# Side-chain chemistry of an antibody interface with an ANTAR domain-containing protein

The site on this ANTAR domain-containing protein posed a problem of mixed chemistry. Its largely helical surface placed acidic and basic side chains close together and among hydrophobic ones, so a charge that suited one residue risked repelling its neighbour. The binder was an antibody Fv.

Target sequence: MVDQAIGMVVALGRVSPDQAWTVLREVSQRTNIKLRNVADLILVWGRTGLLPADVRTVLEDVLDRLGPTQIPGTPPDD

Starting design: VH: QVQLQQPGAELVRPGASVKLSCKASGYTFTDHDINWFKQRPDQGLEWIGRILITFGVTHYNQKFKDKAILTVDRSSSTAYMQLSSLTSEDSAVYYCTREADLDDELVIFDYWGQGTSVTVSS VL: DVVMTQTPLSLPVSLGDQASISCRSSQTLLTGGGITALHWYLQKPGQSPKLLIYKVSNRYSGVPDRFSGSGSGTDFTLKISRVEAEDLGVYFCSQSLSEPLTFGGGTKLEIK

The two are predicted to dock like this:
Amino acid sequence: MVDQAIGMVVALGRVSPDQAWTVLREVSQRTNIKLRNVADLILVWGRTGLLPADVRTVLEDVLDRLGPTQIPGTPPDD
Amino acid sequence: QVQLQQPGAELVRPGASVKLSCKASGYTFTDHDINWFKQRPDQGLEWIGRILITFGVTHYNQKFKDKAILTVDRSSSTAYMQLSSLTSEDSAVYYCTREADLDDELVIFDYWGQGTSVTVSS
Amino acid sequence: DVVMTQTPLSLPVSLGDQASISCRSSQTLLTGGGITALHWYLQKPGQSPKLLIYKVSNRYSGVPDRFSGSGSGTDFTLKISRVEAEDLGVYFCSQSLSEPLTFGGGTKLEIK
Repeated sequence: MVDQAIGMVVALGRVSPDQAWTVLREVSQRTNIKLRNVADLILVWGRTGLLPADVRTVLEDVLDRLGPTQIPGTPPDD
Repeated sequence: QVQLQQPGAELVRPGASVKLSCKASGYTFTDHDINWFKQRPDQGLEWIGRILITFGVTHYNQKFKDKAILTVDRSSSTAYMQLSSLTSEDSAVYYCTREADLDDELVIFDYWGQGTSVTVSS
Repeated sequence: DVVMTQTPLSLPVSLGDQASISCRSSQTLLTGGGITALHWYLQKPGQSPKLLIYKVSNRYSGVPDRFSGSGSGTDFTLKISRVEAEDLGVYFCSQSLSEPLTFGGGTKLEIK
């Protein structure tokens, strides 16, 4: 399950697998959500477009800081 | 002290629905997500699905996506599974279980309810 | 789906014997993080399943050291060094690498 979320973050964030791991871990730490649950939320988001707003905000912030590329369809920075 | 309390039995008619409860005690309910299993008398264990307690987000085994609905009531520390359109194939023991805090990546089950025996008969 | 195949289906033993149960997965259970998503549960007669061993070889709290797990990749083994009467029941291996989570068909440990 975590491995599948790594692949999604790599594709959407255009980051390396190591950077995707860092993204998941940092999102987990900042939201106080278990790593496997962050992974599940991202996988559900990929299927449905639904991601809790607090989690989405943190994910986008971390990707903006760590990744050299923009995620297609990412909301504008606040 | 960790307990997941389930009713012992439910007798239901074909075509009906049933809502099975799983009341958690002895721990902080939102710290451990809940999974559900089906076990028939021939002893197979089948994973039905997983619910993330904090978010109410669900993951289902594809086999059960049109059969089961998982919900939670955080105020009563209770997880629920509704089974619909019951047939004799749904007669089984149903377990709720909580996810262990033994690994950050993997789902592992440390406590199981006693199980609810559902009998579907006309 | 990841298929979990256990052998034997039934394992009659005498008290004090060693017992060995095999579990094979249809694909590797090794994650990209270097951990192996293979676990063992015991269901004693009339009871719900209980966690026995997690991540191949880690004994859960309260599990006697006569239980040991080993294996890698797709082949895993649970051993009981000296079977006791309280060890009766059905042993299940399970994988949590991918959804749906799947279990082996079970191995019934029986005392002769």

No experiment underlies the structures or binding outcomes described here; all are computed predictions. Numbering runs sequentially along each chain. Binder residues carry the prefix VH or VL, and unprefixed residues belong to the target. Each candidate was made from, and compared with, the best design so far, termed the reference.

## 1. VH D33L and VH D104E

Together, VH D33L and VH D104E sharply lowered predicted affinity. In the reference, VH D33 (CDR-H1) hydrogen-bonded to N37, and VH D104 (CDR-H3) bonded to R36 backbone to backbone. Leucine cannot supply a side-chain hydrogen bond, which may have mattered, but the candidate could not be reliably placed on the target and the cause remained uncertain.

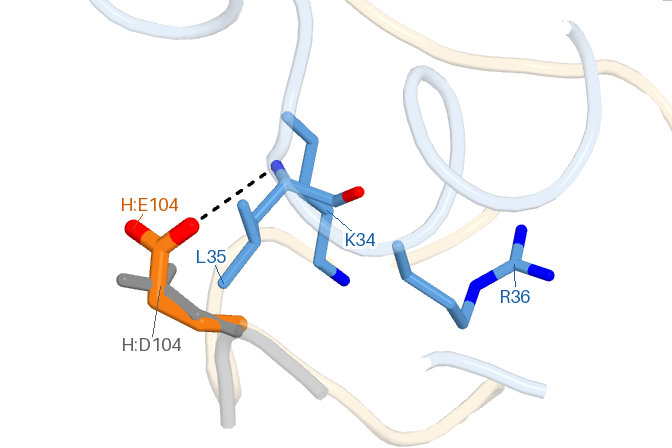
VH D104E near target K34, L35 and R36, with the old side chain gray, the new one orange and target residues blue. Dashes in these pictures mark polar contacts in a single prediction; the text follows the consensus of the predictions, so the two can differ.

## 2. VH L52M and VH E99P

Predicted engagement by the VH L52M, VH E99P variant persisted essentially unchanged. In CDR-H2, methionine kept the leucine's contacts with N37 and L41 and added D40. Proline in CDR-H3 gave up a salt bridge to R36, and the VH D104 backbone bond disappeared. VH R50 lost both its bond to N37 and its unfavourable proximity to R36. Gains and losses may have cancelled, and the reference stood.

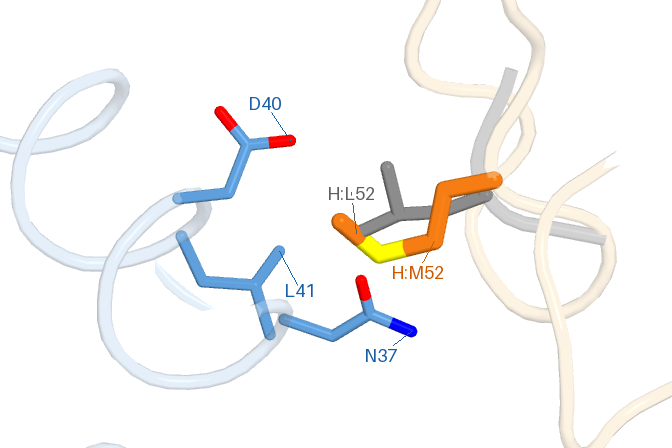
VH L52M beside target N37, D40 and L41.

## 3. VH R50K and VL L101M

When VH R50K and VL L101M were introduced, the modelled complex was tighter. The CDR-H2 arginine had bonded to N37 and paired with D40, but lay near the positive R36. Lysine kept only the salt bridge, plausibly easing repulsion. In CDR-L3, methionine reached M1, with which leucine had made no steady contact, and VH H59 gained a bond to the D40 backbone. Both mutations were carried forward.

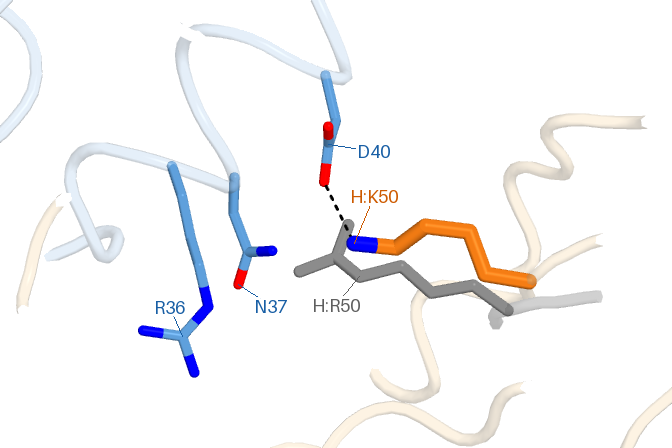
VH R50K beside target R36, N37 and D40.

## 4. VH K50N and VH D101Q

Modelled engagement faded markedly with VH K50N and VH D101Q. Lysine had formed a salt bridge with D40, and the CDR-H3 aspartate another with K34. Asparagine only grazed the target, and glutamine held no steady contact. New backbone bonds from CDR-H3 to K34 and L35 apparently did not make up for the lost charge pairs.

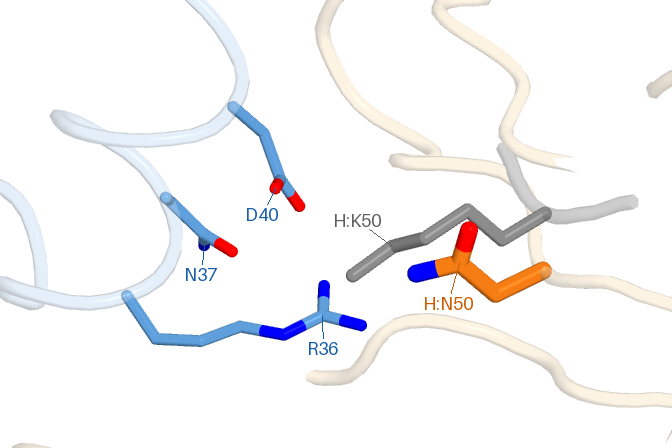
VH K50N with target R36, N37 and D40.

## 5. VH H59Y and VL E99S

Upon VH H59Y and VL E99S, the complex was predicted to form far less readily. The CDR-H2 histidine had bonded to the D40 backbone and rested against L43 and V44, while the CDR-L3 glutamate lay on M1. The candidate adopted a different pose, with tyrosine against T31 and D54 and serine bonded to Q29 and N32. Either mutation might have unsettled the original arrangement.

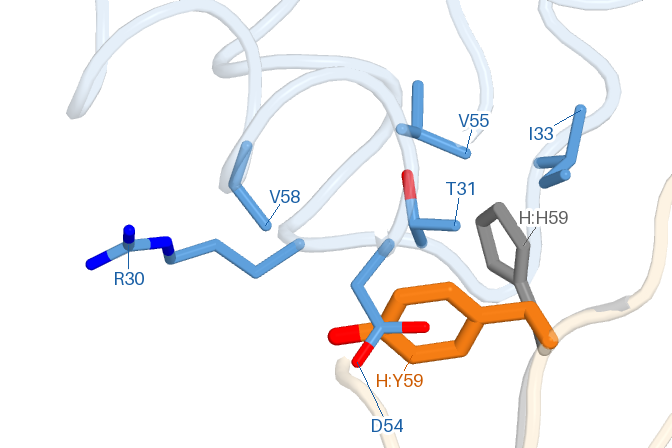
VH H59Y near target T31, I33 and D54, with the old binder laid onto the new pose.

## 6. VH D33N and VH D104S

According to the structural model, VH D33N with VH D104S left binding about the same. Asparagine preserved the hydrogen bond to N37 without placing a negative charge near D40, although VH E99 now approached that residue. Serine lost contact with L35 but kept the backbone bond to R36. Neither bond seemed to need an acidic side chain. The reference was retained.

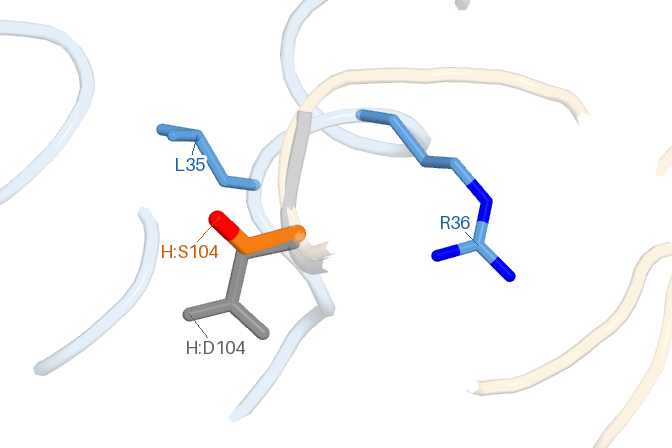
VH D104S beside target L35 and R36.

## 7. VL S98Y and VL E99W

The pairing of VL S98Y with VL E99W lowered predicted affinity. Tyrosine, like serine, merely brushed M1 and Q4. Tryptophan kept the glutamate's contact with M1, removed a like charge near D40, and lay against D40 and L43. These apparently favourable changes did not explain the outcome.

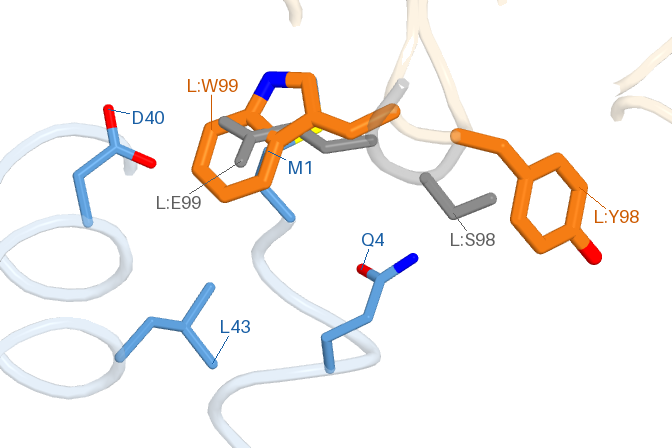
VL E99W and VL S98Y with target M1, Q4, D40 and L43.

## 8. VH F55L and VH L106F

Computed engagement by the VH F55L, VH L106F variant waned considerably. The CDR-H2 phenylalanine had covered I33, L41 and P52, whereas leucine reached only L41. VH V57 also lost V44, and VH K50 came near R36. VH residue 106, in CDR-H3, scarcely met R36 in either form. Poorer coverage of the hydrophobic patch was a plausible cause.

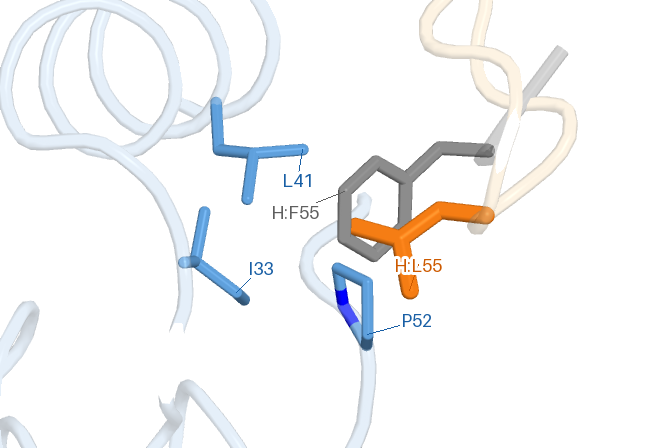
VH F55L beside target I33, L41 and P52.

## 9. VH F55R and VL G33D

With VH F55R and VL G33D, the predicted complex was weaker. Arginine retained P52 and formed a salt bridge with D54, but abandoned I33 and L41. In CDR-L1, aspartate met W21 and paired with R25, where glycine had made only glancing contact. The new charge pairs seemingly could not replace the hydrophobic packing.

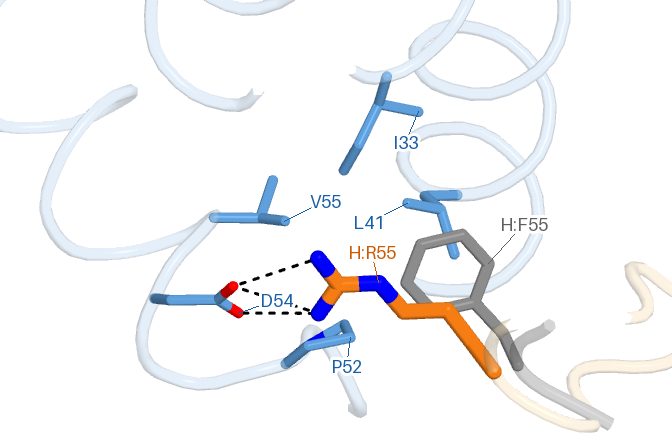
VH F55R with target I33, L41, P52 and D54.

## 10. VH F55R and VH L106D

Engagement by the VH F55R, VH L106D variant was expected to fade steeply. Arginine again exchanged I33 and L41 for D54. Aspartate, like the leucine before it, hardly reached R36 and formed no salt bridge. The steeper decline than in candidate 9 could reflect either this aspartate or the absence of VL G33D.

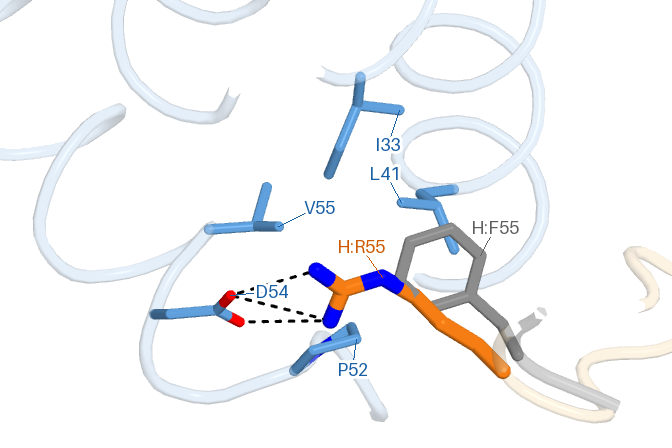
VH F55R near target I33, L41, P52 and D54.

## 11. VH E105F and VL E99L

Following VH E105F and VL E99L, the modelled complex formed much less readily. The CDR-H3 glutamate had lain against V2 and W21 near D3, and the VL glutamate against M1 near D40. Hydrophobic replacements might have seemed apt for both settings, yet no dependable pose emerged, leaving the result unexplained.

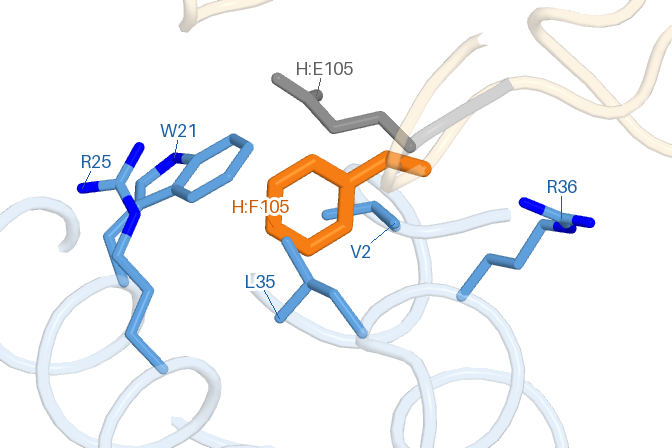
VH E105F near target V2, W21 and R25, with the variant laid onto the earlier design's pose.

## 12. VH L52V and VL S98D

In the model, VH L52V with VL S98D greatly decreased binding. Leucine had lain against N37, D40 and L41, while the shorter valine only skimmed N37 and D40. The VH K50 salt bridge and the VH V57 contact with L41 also went, suggesting that CDR-H2 had loosened. The VL aspartate lost even the serine's faint contact with M1 and Q4.

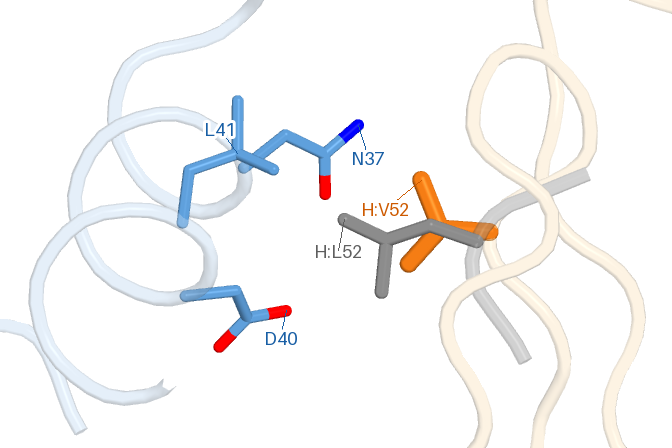
VH L52V beside target N37, D40 and L41.

## 13. VH F55W and VL G32R

Combining VH F55W and VL G32R raised predicted affinity. Tryptophan retained I33, L41 and P52, and its larger ring also met N37. In CDR-L1, glycine had offered only a backbone bond to D3. Arginine kept that bond, extended across I6, P17 and W21, and formed a salt bridge with D18. Either enlargement could have helped, and both entered the reference.

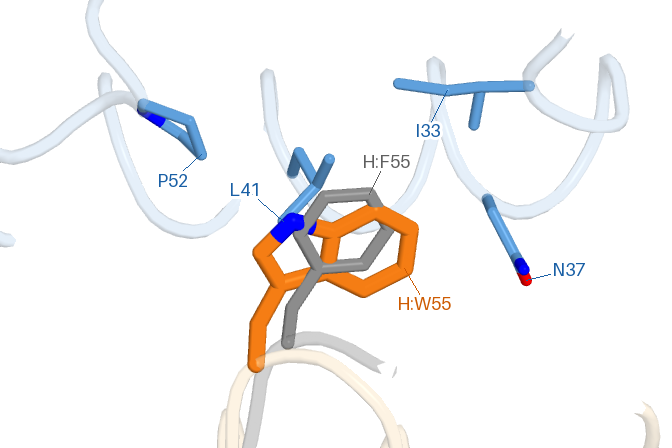
VH F55W with target I33, N37, L41 and P52.

## 14. VH V57I and VH E99P

Predicted engagement by the VH V57I, VH E99P variant waned severely. The CDR-H2 valine had spanned L41 and V44, but isoleucine held only V44, and VH L52 also lost L41. Proline again forfeited the R36 salt bridge, though VH D101 gained one with K34. Since VH E99P had been tolerated in candidate 2, its cost, if any, probably depended on context.

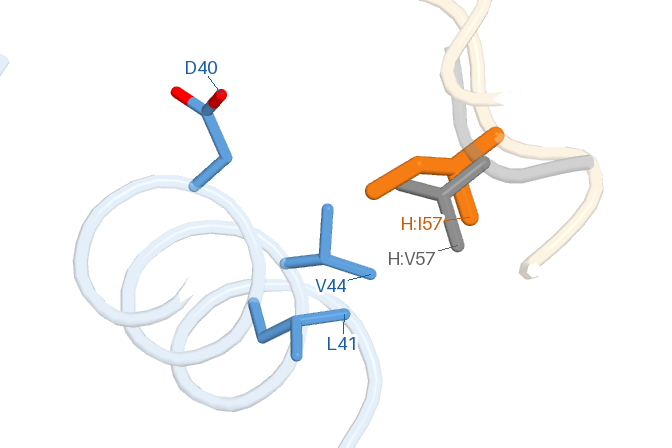
VH V57I beside target D40, L41 and V44.

## 15. VH V57I and VH D103E

When VH V57I was paired with VH D103E, the computed complex was weaker. Glutamate preserved the aspartate's CDR-H3 backbone bond to R36. However, VH residues 52 and 57 again both lost L41, and VH K50 lost its salt bridge. The recurrence suggested that isoleucine disturbed local packing, although it was never tested alone.

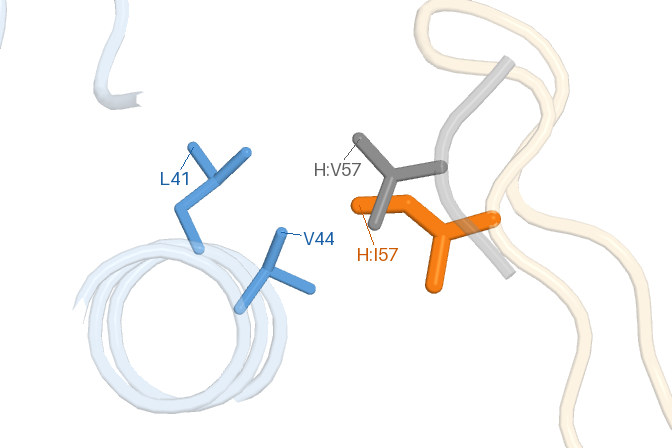
VH V57I with target L41 and V44.

## 16. VL R32W and VL E99V

Modelled engagement fell away sharply with VL R32W and VL E99V. Arginine had paired with D18 and covered I6, P17 and W21, while glutamate had contacted M1. The candidate's position on the target was too uncertain to assign new contacts, so tryptophan's bulk could not be separated from the loss of the glutamate.

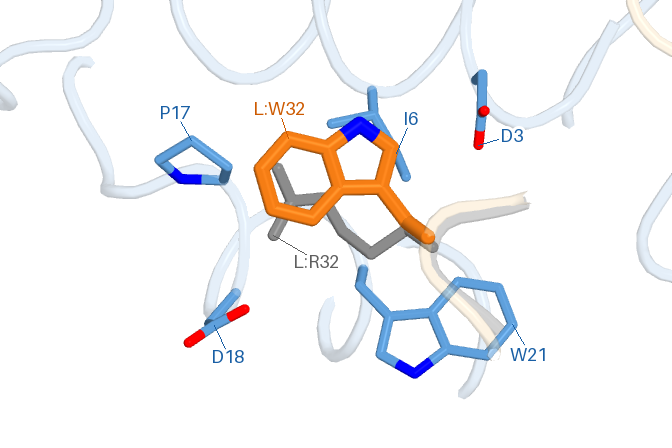
VL R32W near target D3, I6, P17, D18 and W21, with the variant laid onto the earlier design's pose.

## 17. VH D101N and VL R32Y

Upon VH D101N and VL R32Y, the complex was predicted to form more readily. The aspartate had only grazed K34 in this reference, whereas asparagine hydrogen-bonded to K34 and R36. Tyrosine preserved the arginine's D3 bond and its contacts with I6, P17 and W21, replacing the salt bridge with hydrogen bonds to the side chain and backbone of D18. Well-placed neutral groups thus appeared able to serve charged partners. Both mutations were kept.

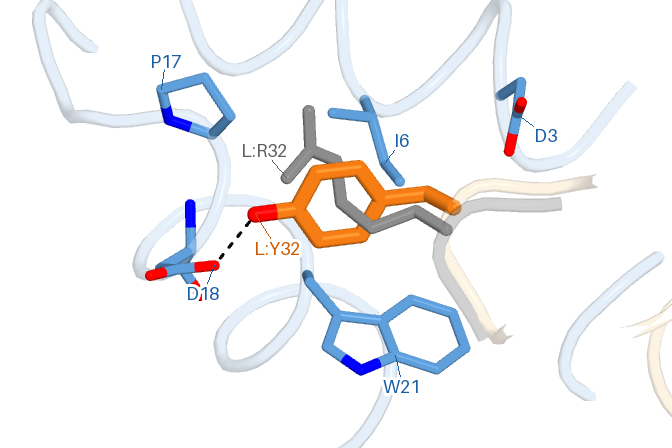
VL R32Y with target D3, I6, P17, D18 and W21.

## 18. VH D104Y and VL T31H

The structural model indicated that VH D104Y with VL T31H decreased binding. Tyrosine kept the backbone bond to R36, added another to L35 and leaned on K34. In CDR-L1, threonine had scarcely touched D3, while histidine settled against V2 and W21. VH E105 lost those same residues, so the histidine may have displaced an existing contact.

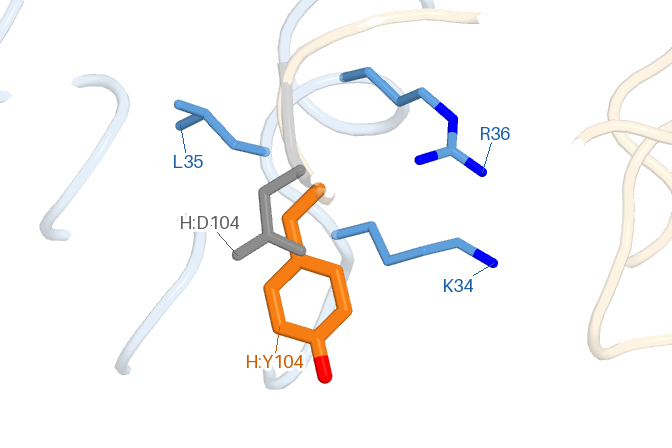
VH D104Y beside target K34, L35 and R36.

## The resulting design and the requirements of the site

Candidate 17 was the best overall, with a confidently modelled interface and far stronger predicted binding than the start. It carried VH R50K, VH F55W, VH D101N, VL G32Y and VL L101M, whose individual contributions were never isolated.

Final design: VH: QVQLQQPGAELVRPGASVKLSCKASGYTFTDHDINWFKQRPDQGLEWIGKILITWGVTHYNQKFKDKAILTVDRSSSTAYMQLSSLTSEDSAVYYCTREANLDDELVIFDYWGQGTSVTVSS VL: DVVMTQTPLSLPVSLGDQASISCRSSQTLLTYGGITALHWYLQKPGQSPKLLIYKVSNRYSGVPDRFSGSGSGTDFTLKISRVEAEDLGVYFCSQSLSEPMTFGGGTKLEIK

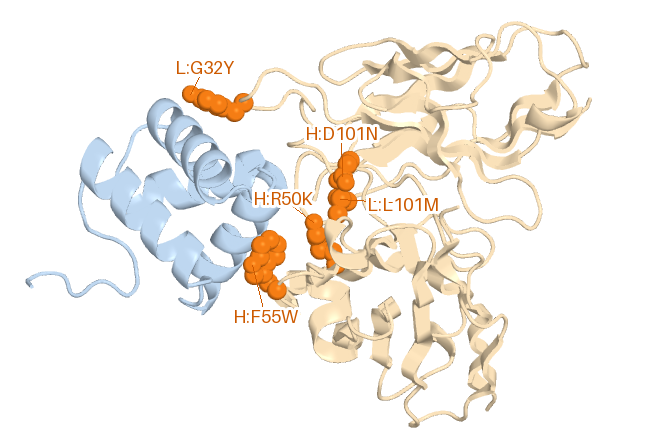
The whole final complex, with the target pale blue, the binder pale orange and side chains that differ from the start as orange spheres.

The predictions favoured broad hydrophobic coverage around L41: a large aromatic at VH 55 over I33 and P52, leucine or possibly methionine at VH 52, and valine at VH 57. Beside D40, they favoured lysine at VH 50 and histidine at VH 59. Along K34 to N37, hydrogen bonding appeared more consistently useful than charge, supplied by aspartate or asparagine at VH 33, asparagine at VH 101 and the CDR-H3 backbone. Near the target's N-terminus, the preferred arrangement placed tyrosine at VL 32 against W21 and D18, methionine at VL 101 against M1, and glutamate at VH 105 against V2 and W21.

The predictions argued against uncovering L41, whether through a smaller or charged residue at VH 55, valine at VH 52 or isoleucine at VH 57, and against losing the salt bridge to D40. They also counselled caution in replacing VL E99, since every candidate that did so fared worse, despite that glutamate's proximity to D40. New contacts were generally favoured only when the established ones survived.